The nanobody in this study covers a patch of the Halobacterium salinarum homolog of the phage PhiH1 repressor. The patch takes in the end of one helix, the loop that follows, a second helical stretch and nearby strands, and it mixes acidic side chains with nonpolar ones. All structures and binding effects described here are computed, and none has been measured.

Target sequence: MVREHSAWLRALDERLLEHLHEAGESNPMLMAEHPRFEEVGISSGQIRERCLQLADAGLAGMTGKGWFDVTTWGQQYLDVKVDSRHQPRRVL

Starting nanobody, numbered sequentially along the chain: QVQLQESGGGLVQPGGSLRLSCAASGSPVSTFVTGWYRQPPGKQREWVATIYRKGITIYADSVKGRFAISRDNAKNTVYLQMNDLKPEDTAVYYCNAYRFGRDSWGQGTQVTVSS

Modelled complex:
């Protein structure tokens, strides 16, 4: 049974990948302090949950205990999304 | 694998400024996520500011608008410019560098803000 994502949660996933691409590896507590996430009130716990899901999907990778970076697949996901011929990672 | 040495601390009056330096050796500082932490008297160490490998910066609410973190790759050094200092900024300030699951810490530099 796959947990359904809201449209807002999918936007969060893309914002997380964009942040990791722009900033480099990070952790959920630091990301929660970044204005991009602080302004929407998302908790570090929610960010952690999404980062773990992105890692399970291969779009992010754990680089240390509780740290994440974007993978090559995550970069390709972002590139396809911008091109408007986007295919969800789960098709892979 | 990276060694960190803080400097630039001291005694300063409220409203004053200081610039802390974190000189790195052993590895290029640009390959780490680096940050400043501080330990006020009798309190636990708290996060102050971070500069990501790619240069994006973030700050604790208590220092936003007053402190600025920066990095000079040619000097292999990270800085913390502290302006409009307040008594509550009194602490030992520590530099941290994180890479691949490991933290490295400097020895700390004392900042005292007192009238």
């Amino acid at each position: 049974m796959v947990r359904e994502h809201s449209a807002w949660l999918r936007a969060l996933d893309e914002r997380l990948l964009e942040h990791l691409h722009e900033a480099g590896e990070s952790n959920p507590m630091l990301m929660a302090e970044h204005p991009r996430f602080e302004e929407v009130g998302i908790s570090s716990g929610q960010i952690r949950e999404r980062c773990l899901q992105l890692a399970d999907a291969g779009l992010a990778g754990m680089t240390g205990k509780g740290w994440f970076d974007v993978t090559t697949w995550g970069q390709q996901y972002l590139d396809v999304k911008v091109d408007s011929r986007h295919q969800p990672r789960r098709v892979l | 694998q990276v060694q960190l040495q803080e400097s630039g601390g001291g005694l300063v009056q409220p409203g004053g400024s200081l610039r802390l330096s974190c000189a790195a050796s052993g590895s290029p500082v640009s390959t780490f996520v680096t940050g400043w932490y501080r330990q006020p008297p009798g309190k636990q160490r708290e996060w102050v500011a971070t500069i990501y490998r790619k240069g994006i910066t973030i700050y604790a609410d208590s220092v936003k608008g007053r402190f600025a973190i920066s990095r000079d790759n040619a000097k292999n050094t990270v800085y913390l410019q502290m302006n409009d200092l307040k008594p509550e900024d009194t602490a030992v300030y520590y530099c941290n560098a994180y890479r691949f699951g490991r933290d490295s810490w400097g020895q700390g530099t004392q900042v005292t803000v007192s009238s």

In the starting model, the binder's CDR2 lies along target residues H21 to S26. Binder W47, T50 and I58 gather around target L30, while V33 in CDR1 and Y98 in CDR3 rest against target W67. Each trial modifies the best design so far and is compared with it.

Trial 1 combines R53N in CDR2 with F100Y in CDR3, and predicted binding is improved. R53 forms salt bridges with target E25 and D69, whereas the short, neutral N53 only grazes A23, G24 and E25. F100 hardly reaches target E25 and T63, but Y100 packs against both and makes a backbone hydrogen bond to E25. Closer CDR3 contact may outweigh the lost charge pairs, although the two effects cannot be separated. Both substitutions are kept.

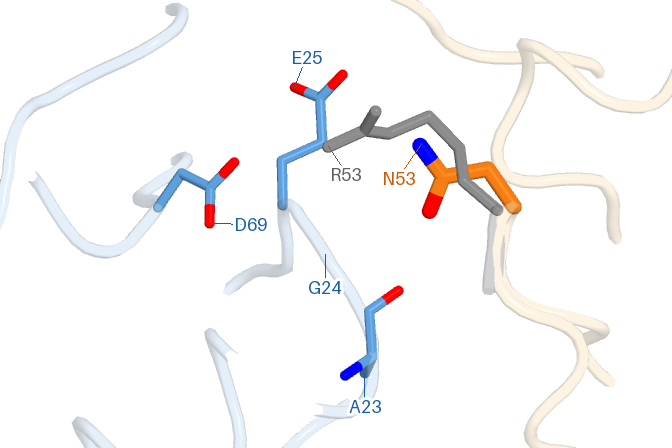
R53N near target A23, G24, E25 and D69, with the old side chain in gray, the new one in orange and target residues in blue. The close-ups each come from a single predicted structure, whose polar contacts are dashed; the text goes by what most predictions agree on, which may be fewer bonds.

Trial 2 pairs N53F with Y100F and comes out far behind in the prediction. No reliable binding arrangement emerges to replace the light contacts of N53 and the packing of Y100. This variant differs from the starting design only at position 53, which suggests that a bulky nonpolar ring is poorly suited to the spot beside acidic target E25.

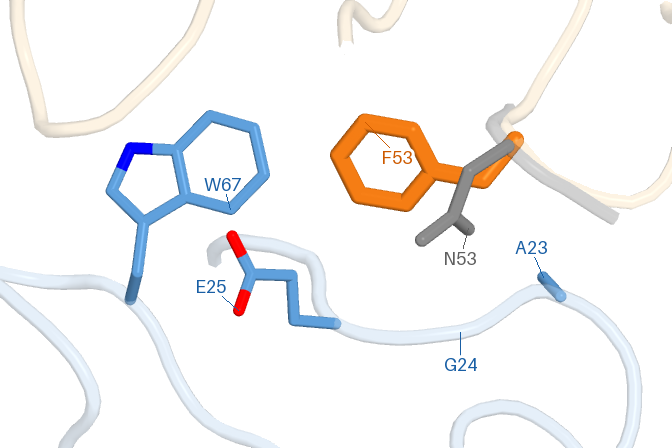
N53F beside target A23, G24, E25 and W67.

Trial 3 makes the single CDR2 substitution Y52W, and predicted binding is greatly reduced. Y52 packs against target H19, A23 and S26 and hydrogen-bonds to S26. With tryptophan, the binder cannot be placed with confidence. The larger ring lacks the hydroxyl and probably fits this site badly.

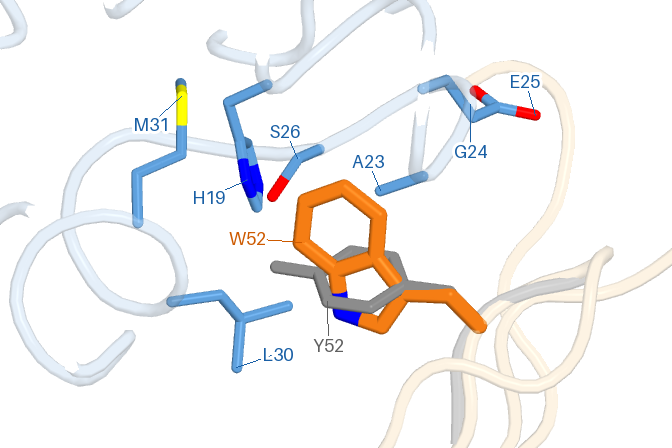
Y52W overlaid on the earlier pose, with target H19, A23, S26 and neighbors.

With I56V in CDR2 and Y100L in CDR3, trial 4 comes out ahead in the prediction. Valine retains contact with target A23 but gives up the contact isoleucine makes with E22. Leucine preserves the backbone hydrogen bond to E25 and the packing on T63, while no longer packing on E25. Both changes take nonpolar bulk away from a glutamate, which may help, and position 100 evidently needs no aromatic ring. Both are carried forward, their separate contributions unknown.

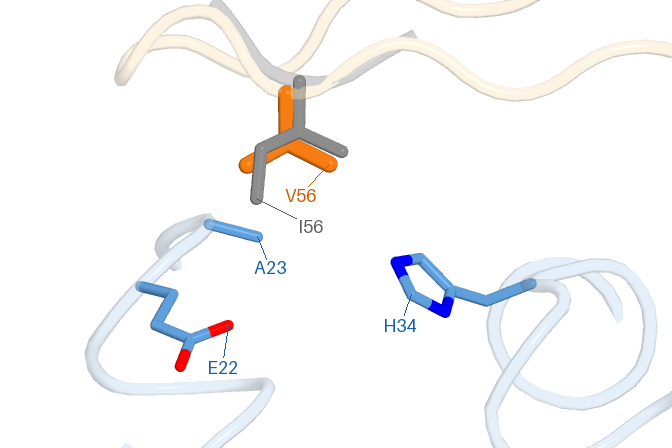
I56V beside target E22, A23 and H34.

Trial 5 introduces V56T and Y98I, and predicted binding falls sharply. Threonine is similar to valine in size but polar, and it only brushes target E22, A23 and H34 where valine packs on A23. Y98 lies against both E25 and W67, whereas I98 keeps only W67. Binder L100 also loses its packing on T63. Looser contact in either loop could account for the result.

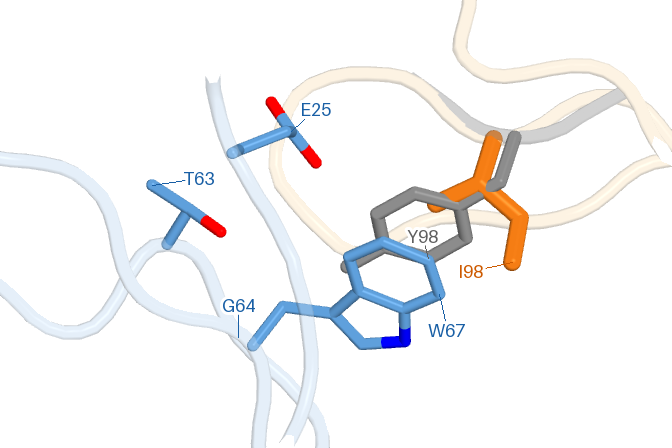
Y98I with target E25, T63, G64 and W67.

In trial 6, V33I and Y52F together leave the design far behind in the prediction. The variant has no dependable pose. V33 sits against target E25 and W67, where an extra carbon may cause crowding, and phenylalanine lacks the hydroxyl that Y52 can offer to S26. Either change, or both, could be responsible.

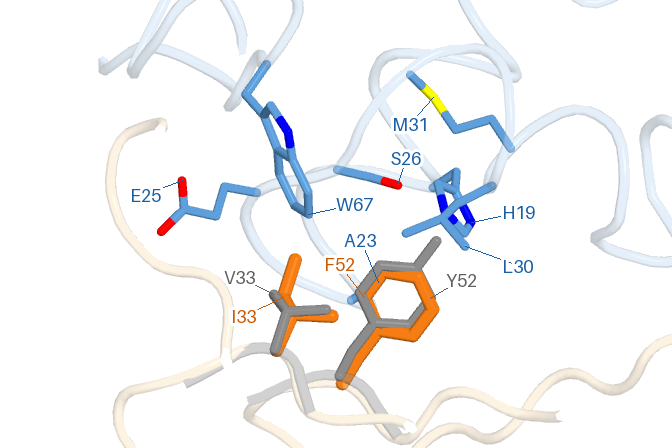
Y52F and V33I overlaid on the earlier pose, with target H19, A23, E25, S26 and W67 among the residues drawn.

Trial 7 tests Y59R in CDR2, and predicted binding is improved. Neither side chain makes a steady contact with the target, so the contacts do not explain the gain. Added positive charge might suit an acidic target from a distance, but that is conjecture. R59 becomes part of the best design so far.

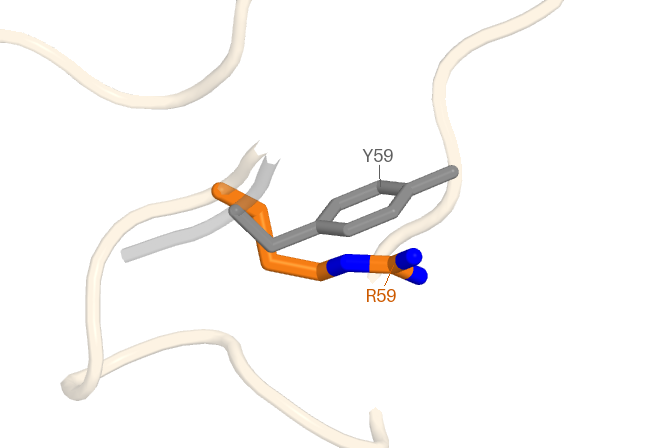
Y59R, with no target residue close enough to be drawn.

Trial 8 makes Y98G alone, and a large drop in predicted binding follows. The tyrosine's packing on target E25 and W67 gives way to a complex that cannot be modelled reliably. Glycine removes the whole side chain and makes the backbone more flexible. The result suggests that Y98 anchors CDR3 against the broad ring of W67.

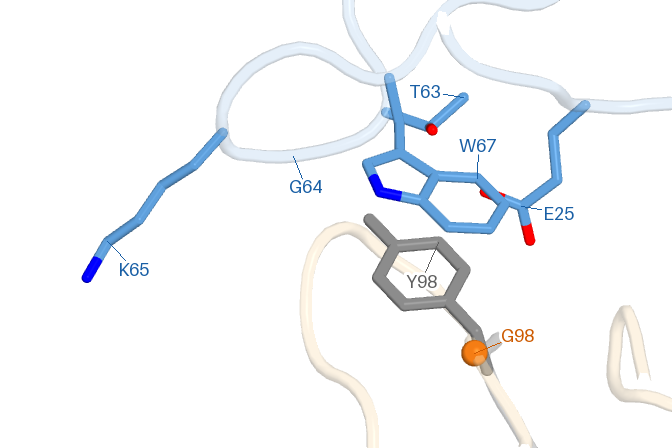
Y98G with target E25, T63, G64, K65 and W67.

The K54W and Y98E variant of trial 9 comes out far behind in the prediction. No convincing pose is found. K54, in CDR2, hydrogen-bonds to the backbone of target H21, packs along E22, A23 and G24, and makes a main-chain hydrogen bond with A23. Tryptophan replaces its flexible, charged arm with a rigid ring, while E98 trades an aromatic surface for a negative charge near target E25. Both are plausible liabilities.

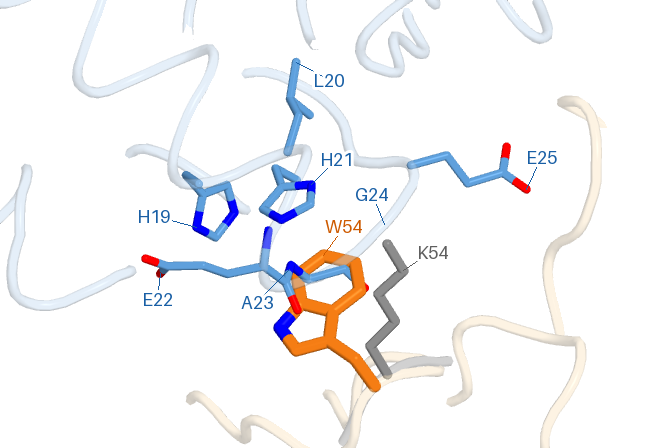
K54W overlaid on the earlier pose, with target residues H19 to E25.

Trial 10 combines V56T with Y98G, and predicted binding is much reduced. The contacts of V56 with target A23 and of Y98 with E25 and W67 have no trustworthy counterpart in the variant. Y98G has this effect by itself, so little can be learned here about T56.

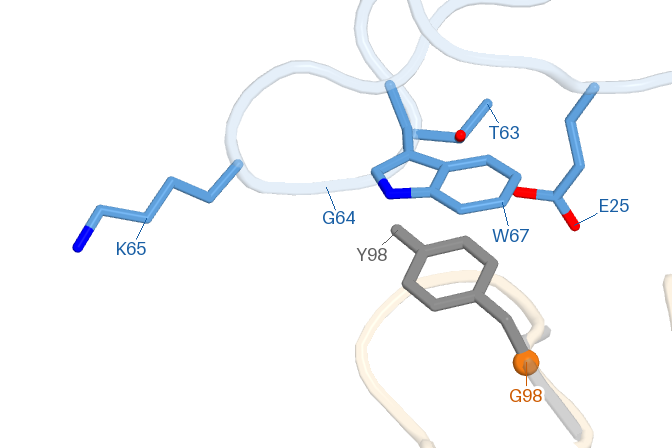
Y98G overlaid on the earlier pose, with target E25, T63, G64, K65 and W67.

Trial 11 brings K54Q and V56N into CDR2 and lands far behind in the prediction. The binder's position becomes uncertain. Glutamine can donate hydrogen bonds, but it lacks lysine's reach and its charge, which should suit the exposed carbonyls at the helix end around target H21. Asparagine puts a polar amide against the methyl group of A23. The trial does not distinguish these possible costs.

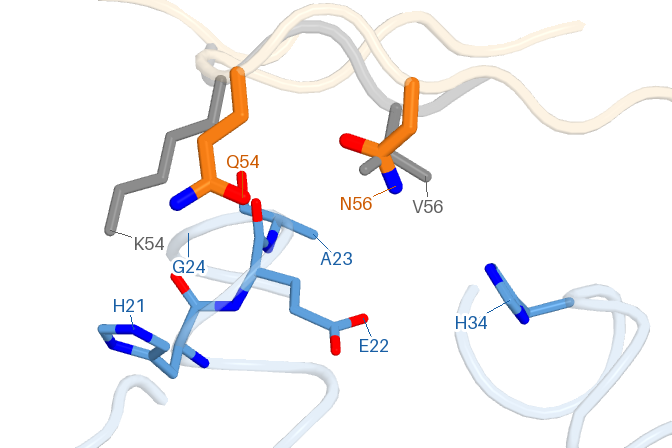
K54Q and V56N overlaid on the earlier pose, with target H21 to G24 and H34.

For V33F with K54W, in trial 12, predicted binding is again greatly reduced. No well-defined complex results. Large rings replace both the compact valine against target E25 and W67 and the slender lysine along H21 to G24. Crowding at either site is a reasonable inference.

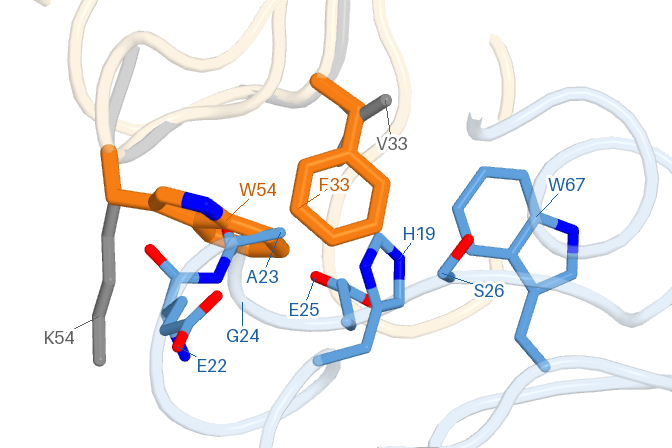
K54W and V33F overlaid on the earlier pose, with target H19, E22 to S26 and W67.

Trial 13 makes V33T and Y98S, and the design comes out far behind in the prediction. Both new residues still touch target W67, but neither packs on E25. T33 instead hydrogen-bonds to the E25 backbone, and binder G101 gains a backbone hydrogen bond to E25. Meanwhile, target T63 loses both the packing from L100 and its main-chain hydrogen bond with G101. The new polar contacts apparently do not make up for CDR3 slipping off the strand.

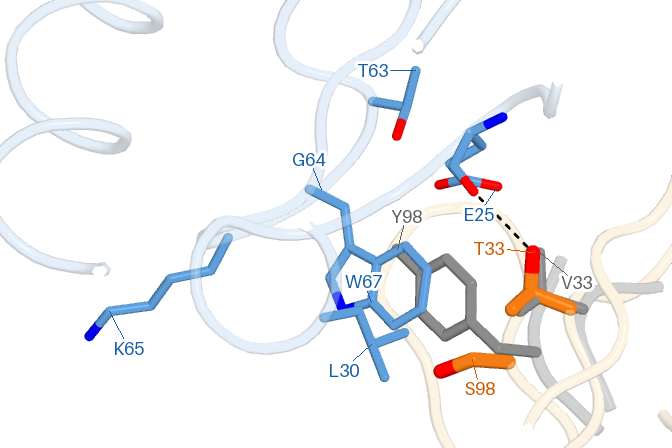
V33T and Y98S with target E25, L30, T63, G64, K65 and W67.

Trial 14 places Y98R and G101N in CDR3, with a steep loss in predicted binding. R98 packs on target W67 but not E25, and forms no salt bridge despite its charge. N101 only skims T63, G64 and K65, without the main-chain bond that G101 makes to T63. Glycine's small size may be what permits that close approach. CDR2 loosens as well: Y52 leaves H19, and K54 loses its packing on E22 and its main-chain bond with A23.

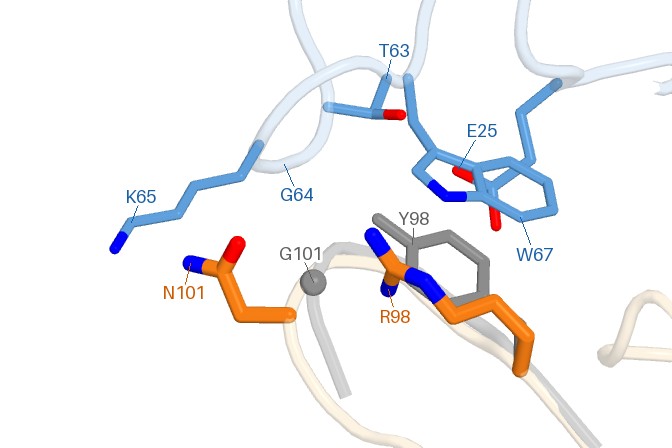
Y98R and G101N with target E25, T63, G64, K65 and W67.

Trial 15 joins K54D to R99K, and predicted binding is strongly reduced. In CDR3, K99 makes only glancing contact with target E25, as R99 does. D54 still touches A23 but loses the hydrogen bonds to H21 and A23, forming a salt bridge with target R36 instead. Binder Y52 shifts from packing on S26 toward L30 and H34, V56 leaves A23, and V33 picks up G24. The charge reversal may draw CDR2 into a less favorable position, although R99K is not tested separately.

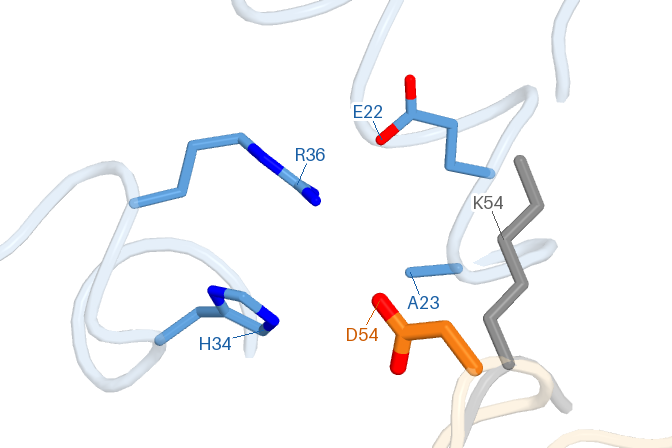
K54D, with the old binder overlaid on the new pose, near target E22, A23, H34 and R36.

Trial 16 makes K54R and L100I, and it falls far behind in the prediction. Although both changes are conservative, the model yields no credible pose. Arginine keeps the charge but presents a broader head to the target H21 backbone. Isoleucine branches next to the main chain, which could disturb the backbone bond to E25 and the packing on T63. Shape may therefore matter at one or both positions.

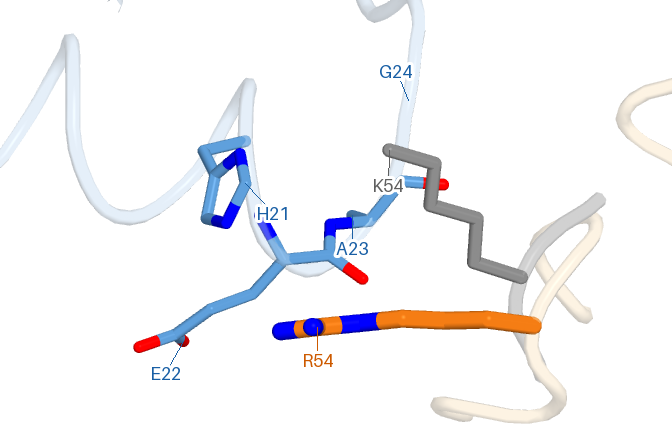
K54R overlaid on the earlier pose, with target H21, E22, A23 and G24.

The best design overall comes from trial 7 and carries R53N, I56V, Y59R and F100L relative to the start. It is far ahead of the starting nanobody in predicted binding, and its modelled interface is moderately confident.

Final sequence: QVQLQESGGGLVQPGGSLRLSCAASGSPVSTFVTGWYRQPPGKQREWVATIYNKGVTIRADSVKGRFAISRDNAKNTVYLQMNDLKPEDTAVYYCNAYRLGRDSWGQGTQVTVSS

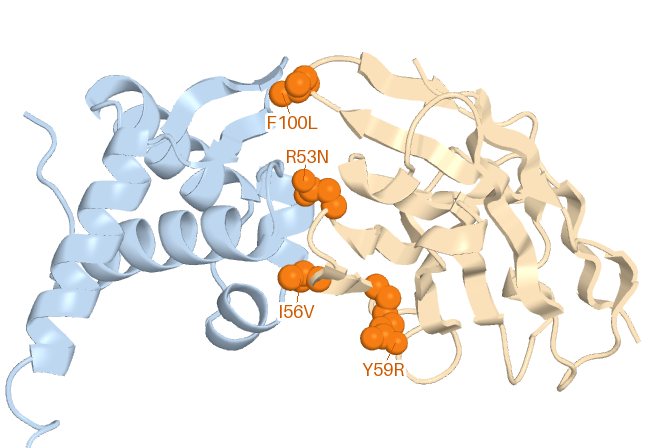
The whole final complex, with the target in pale blue, the binder in pale orange and side chains that differ from the start as orange spheres.

On this target, the predictions favor a close fit to the H19 to S26 segment and to the strands bearing T63 and W67. In the binder's CDR2, they favor tyrosine at 52 for packing and a hydrogen bond to target S26, lysine at 54 for the H21 backbone, and a small nonpolar residue at 56 against A23. Binder W47, T50 and I58 cover target L30 but remain untested. Against target W67, the preferred pair is a compact V33 and an aromatic Y98, with L100 and G101 holding CDR3 to E25 and T63. A small polar residue serves at 53, and arginine is favored at 59 without direct contact.

The predictions argue against tryptophan at 52, phenylalanine at 53 and removal of the side chain at 98. Enlarging 33, replacing K54, making 56 polar and adding a side chain at 101 also appear unfavorable, though only paired substitutions support this. A new salt bridge or hydrogen bond does not improve predicted binding in the variants where the existing packing and backbone contacts come apart.